Nanobody variants against a YCII-related domain

The target is a YCII-related domain-containing protein from Bacteroidota.

Target sequence: MTQYLVTGTDFTTEGALDHRMAIRPQHIDMMKNLKESGNFLLGGAFLDEQGIMRGSSLVLQFETESDLQKWMSEEPYILNKVWETVDVKQYKIAQI

Starting nanobody, numbered sequentially along its chain: EVQLVESGGRLVRTGGSLRLSCAASGYTFDTSIVGWFRQAPGKEREVVAIIQWNNGNTWYADSVKGRFTISRDNAKNTVYLQMNSLKPEDTAVYYCARINFKKRGSNWALRGFYWGQGTQVTVSS

This is the structural model for those sequences.
């Protein structure tokens, strides 16, 4: 499988955290489904100095680029505009 | 900026057929994921079909495989959903979406995300 580093950064507008929290149950369900399929390796939220979630980092893996694009088209944080920016980079977890 | 306009939703009988259209205007990237989504009353929005703009590869939800076909017309900047053998369970508001990414090698960055306002499909028994 090919590994990808996904970085999503939330909007900085007022209410961005509330919107993230409203959509988060759908996002977590997506991550659980990806974990069951072997496609989820690691994920978490960026925190600011006050411990507030401001974005996400995920390490995902897929057999094909088409499978990656399917996930991109279904991700609740993309579809509901929780993330203002999204970067997906081919990635290699270090063996340590 | 891209605007998406869905059309073609109406009332049809079980077993009927319907074609939805989604016309885009404004600038688009050649690296796009385009899809049809639906939301039935009291349910979450779900993906129905996607097409990768650059290569035409498609994907379908299991519930619609063999009955629905997504297609594109590059010259008209339009995506279609042909729906055959319609069932009452297909009743929903159908949305099209275009998600534009800039691709450099194996890397992707989101550059734009656009929804249509939806078109109602109702399948009567």
């Amino acid at each position: 499988m090919t590994q990808y580093l996904v970085t999503g950064t939330d909007f900085t507008t007022e209410g961005a955290l509330d919107h993230r929290m409203a959509i988060r149950p759908q996002h977590i369900d997506m991550m659980k489904n990806l974990k069951e399929s072997g496609n989820f390796l690691l994920g978490g939220a960026f925190l600011d100095e006050q411990g507030i979630m401001r974005g996400s980092s995920l390490v995902l893996q897929f057999e094909t680029e088409s499978d990656l694009q399917k996930w991109m088209s279904e991700e609740p944080y993309i579809l509901n505009k929780v993330w203002e920016t999204v970067d997906v980079k081919q990635y290699k977890i270090a063996q340590i | 900026e891209v605007q998406l306009v869905e059309s073609g939703g109406r009332l049809v009988r079980t077993g009927g057929s319907l074609r939805l259209s989604c016309a885009a205007s404004g600038y688009t990237f050649d690296t796009s994921i385009v899809g049809w989504f639906r939301q039935a009353p009291g349910k979450e929005r779900e993906v129905v079909a996607i097409i990768q703009w650059n290569n035409g590869n498609t994907w379908y939800a299991d519930s619609v495989k063999g009955r629905f076909t997504i297609s594109r017309d590059n010259a008209k900047n339009t995506v279609y959903l042909q729906m055959n053998s319609l069932k009452p369970e297909d009743t929903a508001v159908y949305y099209c979406a275009r998600i534009n990414f800039k691709k450099r090698g194996s890397n992707w960055a989101l550059r734009g995300f656009y929804w249509g306002q939806g078109t109602q499909v109702t399948v009567s028994s």

All structures and binding outcomes here are computed predictions, not measurements.

1. Q: In the binder's CDR3, F101 rests against target M72 and K103 forms a salt bridge with target E65. What does F101I + K103Y do? A: Predicted affinity is lower than for the start, and the binder has no reliable placement. Losing the aromatic ring, the charge pair or both may be responsible.

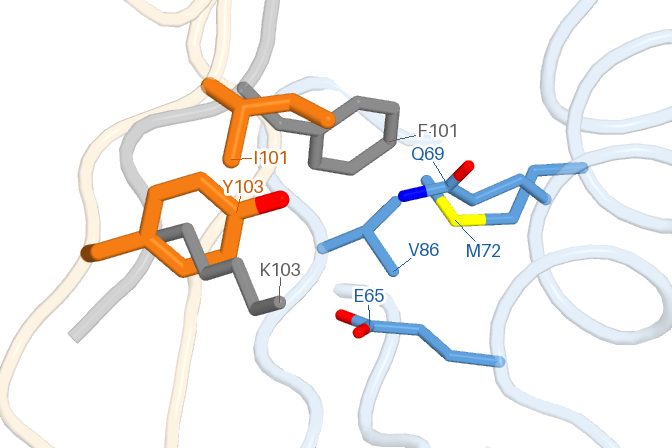
F101I + K103Y with target E65, Q69, M72 and V86; in close-ups, old side chains are gray, new ones orange and target residues blue. Dashes in these pictures mark polar contacts in a single prediction; the text goes by what most predictions agree on, which may be fewer bonds.

2. Q: CDR3 residue W108 lies against target E65, L68, Q69, M72 and V88, pairing its backbone with V88, while binder F113 touches target I78, L79 and K81. How does W108Y + F113K fare? A: The calculation disfavors it, leaving the binding mode uncertain. Both mutations add polarity at partly hydrophobic contacts, which may be costly.

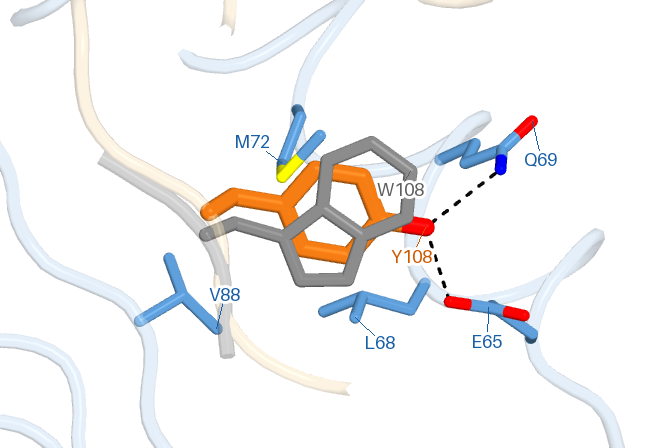
W108Y with target E65, L68, Q69, M72 and V88.

3. Q: CDR2 residue I50 touches target S73, and binder W108 spans the target helix and the strand at V88. What follows from I50E + W108A? A: The pair is expected to reduce affinity. No dependable complex emerges. Alanine probably leaves the ring's space empty, though the added charge could also contribute.

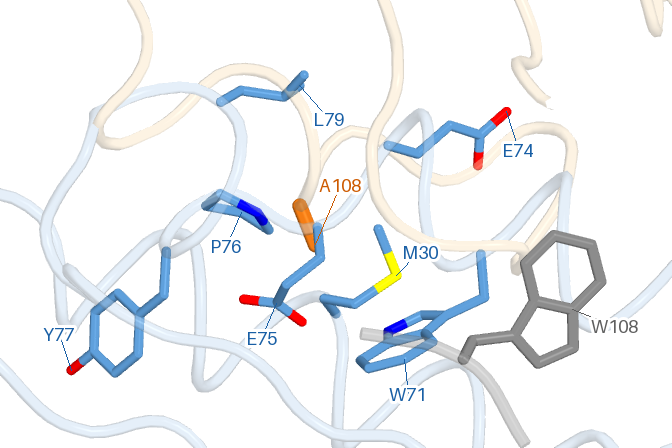
W108A, overlaid on the earlier design's pose, with target M30, W71, E74, E75, P76, Y77 and L79.

4. Q: CDR1 residue I33 contacts target Q69, M72 and S73, while N107 in CDR3 touches target K89 and hydrogen-bonds to the backbone of target Q90. What about I33Y + N107T? A: Predicted affinity is about the same, so the start is retained. Y33 keeps the M72 and S73 contacts, and T107 keeps only K89. Binder F101 reaches target I78, and binder S106 swaps its hydrogen bond to Q90 for one between backbones. Gains and losses may cancel.

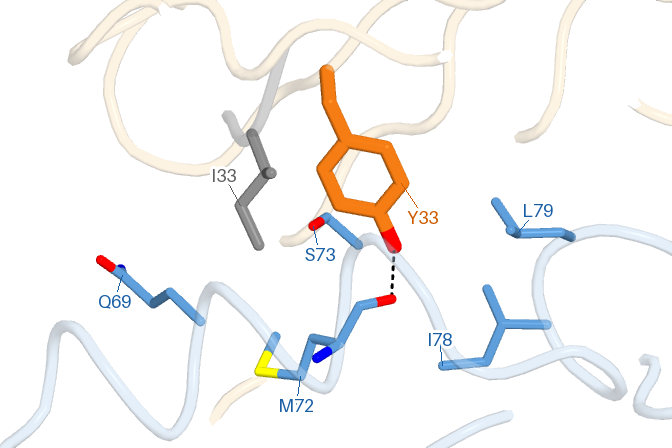
I33Y with target Q69, M72, S73, I78 and L79.

5. Q: CDR2 residue Q52 hydrogen-bonds to target S66 and Q69, and binder N107 meets target K89 and Q90. How does Q52L + N107D compare? A: It is computed to be roughly neutral and is not kept. L52 still touches Q69, and D107 forms a salt bridge with K89, perhaps offsetting the hydrogen bonds lost at both positions.

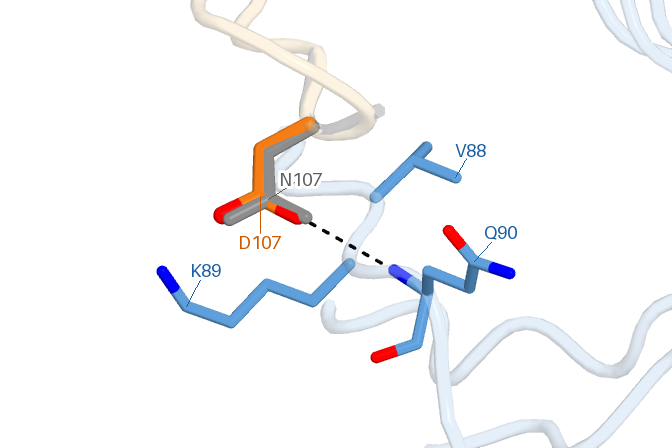
N107D with target V88, K89 and Q90.

6. Q: CDR3 residue S106 hydrogen-bonds to target Q90, near where binder W108 meets the target helix and V88. What is the effect of S106G + W108F? A: The calculation favors it, making it the best design so far. F108 preserves the helix contacts and the backbone bond to V88, while G106 only grazes target Y4, E65 and Q90. A smaller nonpolar ring or a more flexible loop may fit better, but their effects are not separated.

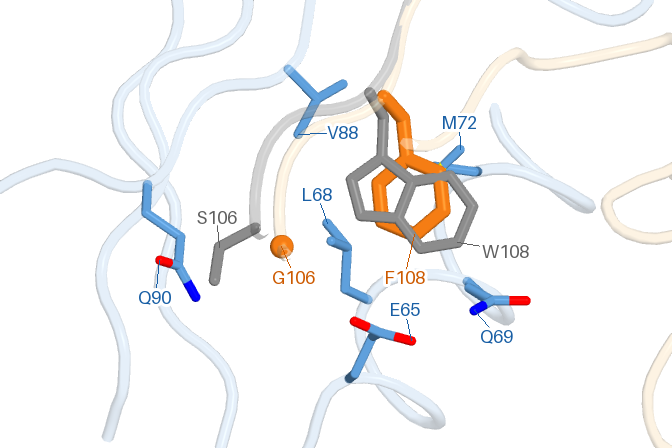
S106G + W108F with target E65, L68, Q69, M72, V88 and Q90.

7. Q: CDR3 residue F113 now sits against target L79 and K81. What does F113K do alone? A: Predicted affinity is far lower, with no convincing docked arrangement. Lysine likely covers L79 poorly and brings a like charge toward K81. This mutation could also account for the outcome of variant 2.

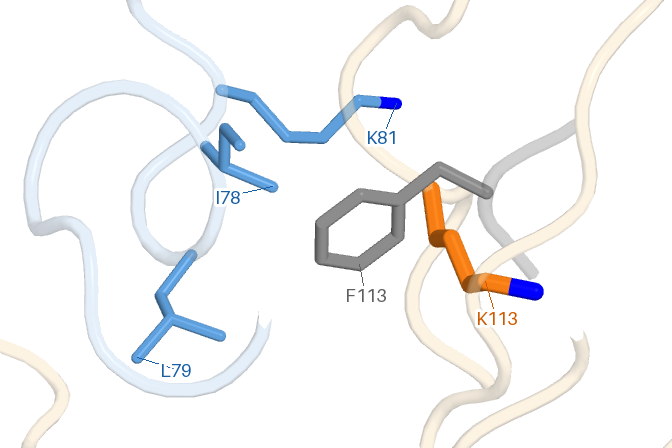
F113K, overlaid on the earlier design's pose, with target I78, L79 and K81.

8. Q: CDR2 residue N54 hydrogen-bonds to target Q69, and binder F101 contacts target M72 and V86. How does N54L + F101Y turn out? A: It is computed to be unfavorable. L54 makes no lasting contact, and Y101 keeps M72 but loses V86. Leucine's side chain cannot supply the hydrogen bond, and a hydroxyl may be ill suited to the nonpolar patch.

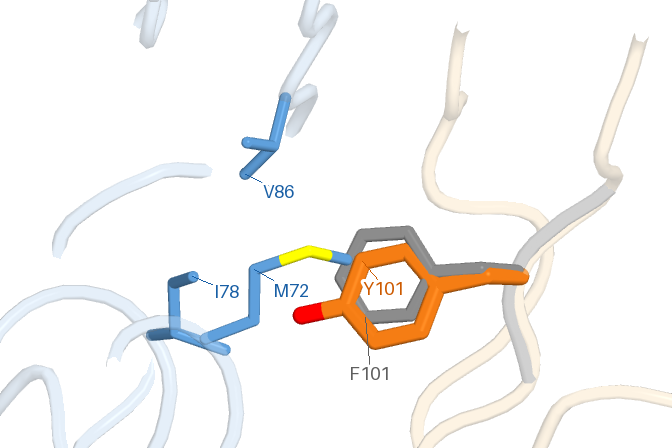
F101Y with target M72, I78 and V86.

9. Q: In CDR3, N107 meets target K89 and the Q90 backbone, while A109 brushes target V86 and D87. What happens with N107L + A109Y? A: The pair is expected to reduce affinity sharply, and the binder's position becomes uncertain. Threonine and aspartate were tolerated at 107, so the lost hydrogen bond alone seems an unlikely cause. Lost polarity there, or tyrosine crowding the target strand, is more plausible.

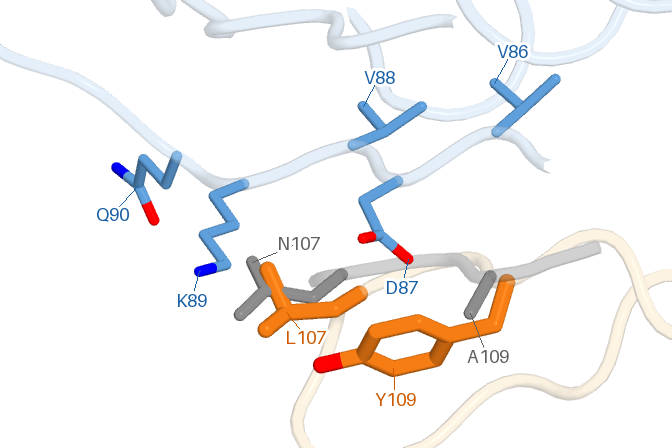
N107L + A109Y with target V86, D87, V88, K89 and Q90.

10. Q: CDR2 residue N55 makes only glancing contact with target S66. What does N55L bring? A: It is expected to enhance affinity and is carried forward. L55 settles against target S66 and Q69. Although both are polar, their side-chain carbons offer a surface that leucine probably covers better than asparagine.

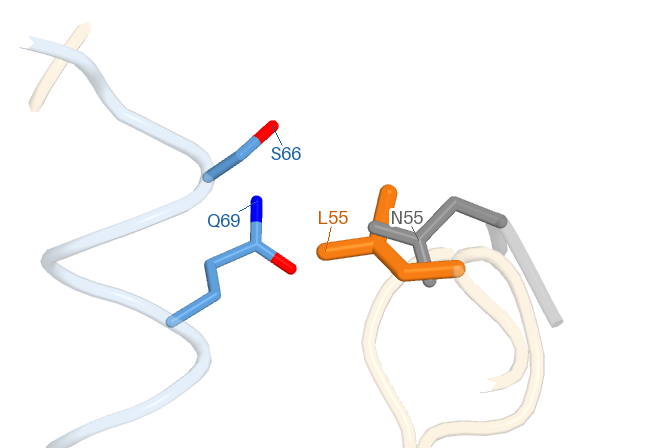
N55L with target S66 and Q69.

11. Q: CDR1 residue I33 now touches target S73, and binder K103 still pairs with target E65. How does I33L + K103V fare? A: The calculation strongly disfavors it and yields no trustworthy pose. Position 33 accepted tyrosine earlier, so the missing salt bridge is the likelier cause, although neither mutation is tested alone.

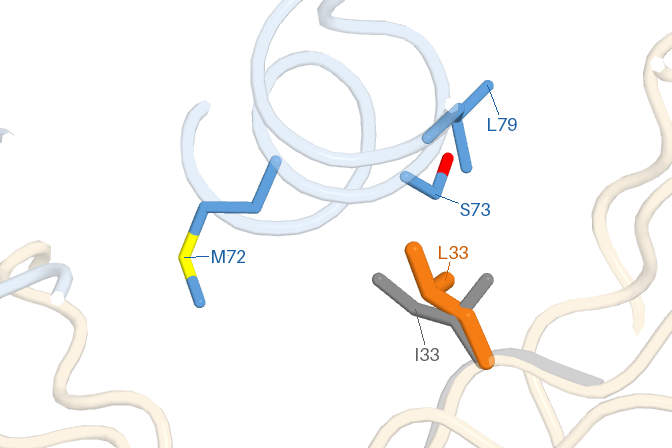
I33L, overlaid on the earlier design's pose, with target M72, S73 and L79.

12. Q: CDR2 residue W59 lies against target E74, and binder G106 skims target Y4, E65 and Q90. What comes of W59N + G106Q? A: Predicted affinity is higher, and this becomes the best design so far. Q106 rests on Q90, while N59 scarcely reaches E74. Binder N54 regains its hydrogen bond to target Q69, and binder K103 and F108 add packing against target E65 and V88, respectively. The benefit may be spread across the interface, with neither mutation's share known.

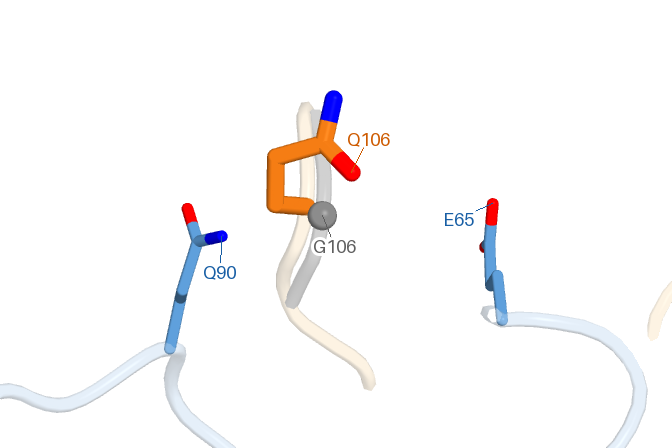
G106Q with target E65 and Q90.

13. Q: Binder L55 covers target S66 and Q69, while CDR3 residue L110 touches target V86 and pairs with its backbone. What about L55I + L110F? A: It is computed to be highly unfavorable, with no well-defined complex. Both positions stay hydrophobic, so shape probably matters: isoleucine branches nearer the backbone, and phenylalanine may disturb the strand pairing.

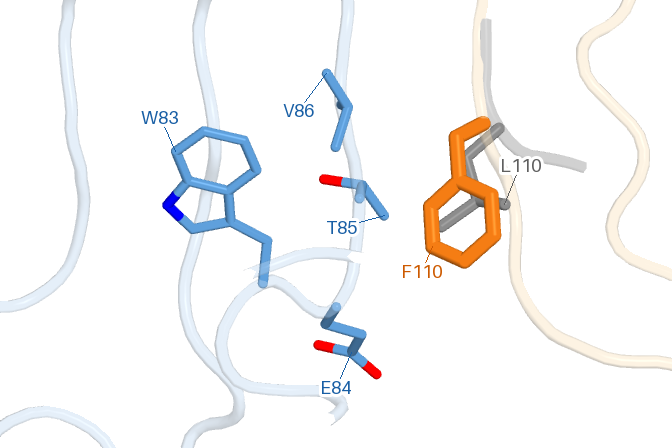
L110F with target W83, E84, T85 and V86.

14. Q: In CDR2, I50 now contacts target L79, and N59 lightly touches target E74. What does I50L + N59D do? A: Predicted affinity is much lower. L50 keeps the L79 contact, but D59 puts a negative charge beside E74. Binder N54 loses its bond to target Q69, and binder K103 its packing against target E65. Repulsion is the likeliest explanation, though I50L may contribute.

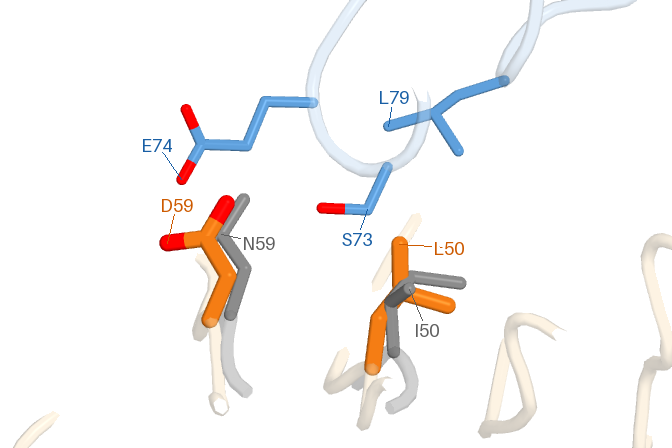
I50L + N59D with target S73, E74 and L79.

15. Q: CDR3 residue R111 has no consistent contact with the target. How does R111S compare? A: Predicted affinity is essentially unchanged, and the mutation is not adopted. S111 does not engage the target either, which may explain the tolerance. Binder F37 and N59 gain packing against target L79 and E74, while binder K103 and F108 lose it against target E65 and V88.

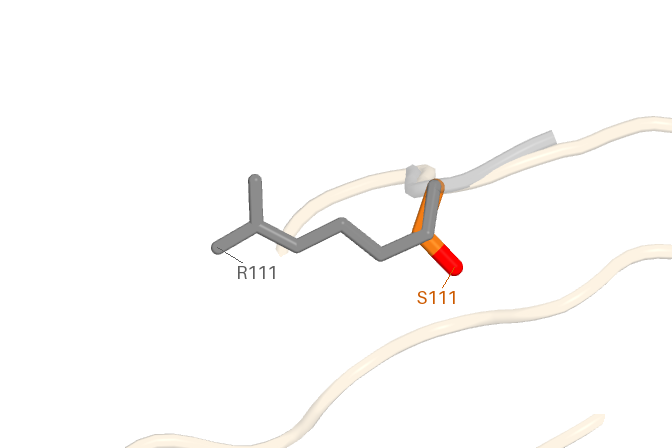
R111S, with no target residue near enough to draw.

16. Q: CDR3 residue I99 leans on target I78. What is the effect of I99Y? A: It is disfavored by the calculation. Y99 touches target I78 and L79 and hydrogen-bonds to the L79 backbone, so the contacts do not explain the loss.

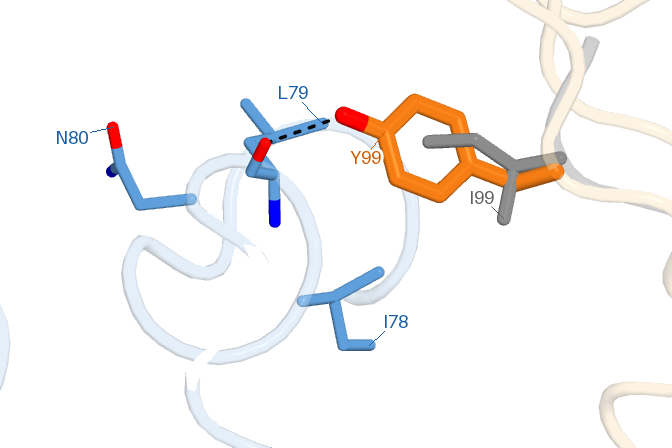
I99Y with target I78, L79 and N80.

The best design overall is variant 12, which differs from the start by N55L + W59N + S106Q + W108F. Its predicted affinity is far higher, and its interface is modelled with confidence.

Final sequence: EVQLVESGGRLVRTGGSLRLSCAASGYTFDTSIVGWFRQAPGKEREVVAIIQWNLGNTNYADSVKGRFTISRDNAKNTVYLQMNSLKPEDTAVYYCARINFKKRGQNFALRGFYWGQGTQVTVSS

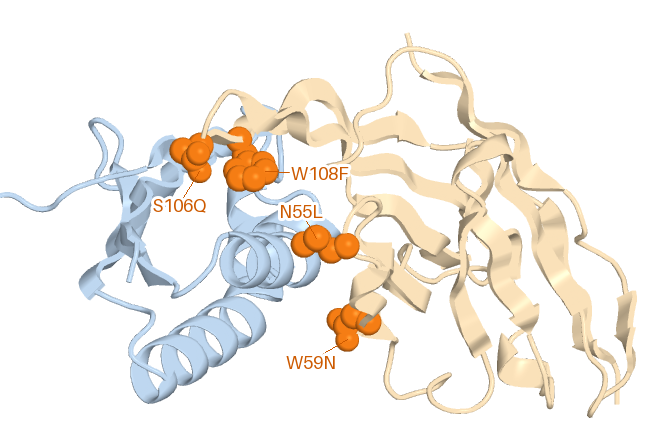
The final complex, with the target pale blue, the binder pale orange and side chains that differ from the start as orange spheres.

The predictions favor a binder whose CDR3 pairs its backbone with the target strand, through F108 at target V88 and L110 at target V86. Nonpolar side chains support this: F108 against the target helix, F101 over target M72, I78 and V86, I99 at target I78, I50 at target L79, and F113 beside target K81. Leucine at 55 covers target S66 and Q69, and is the only predicted gain traced to a single mutation.

Around these, the favored design has a positive K103 for target E65, a hydrogen-bonding N54 for target Q69, and polar Q106 and N107 along target K89 and Q90. Binder positions 33, 52, 107 and 111 accept some changes. The calculations argue against lysine at 113 and tyrosine at 99. From paired mutations only, they also caution against an acid at 59 near target E74, removing the charge at 103, stripping the ring from 101 or 108, and bulky aromatics at 109 or 110.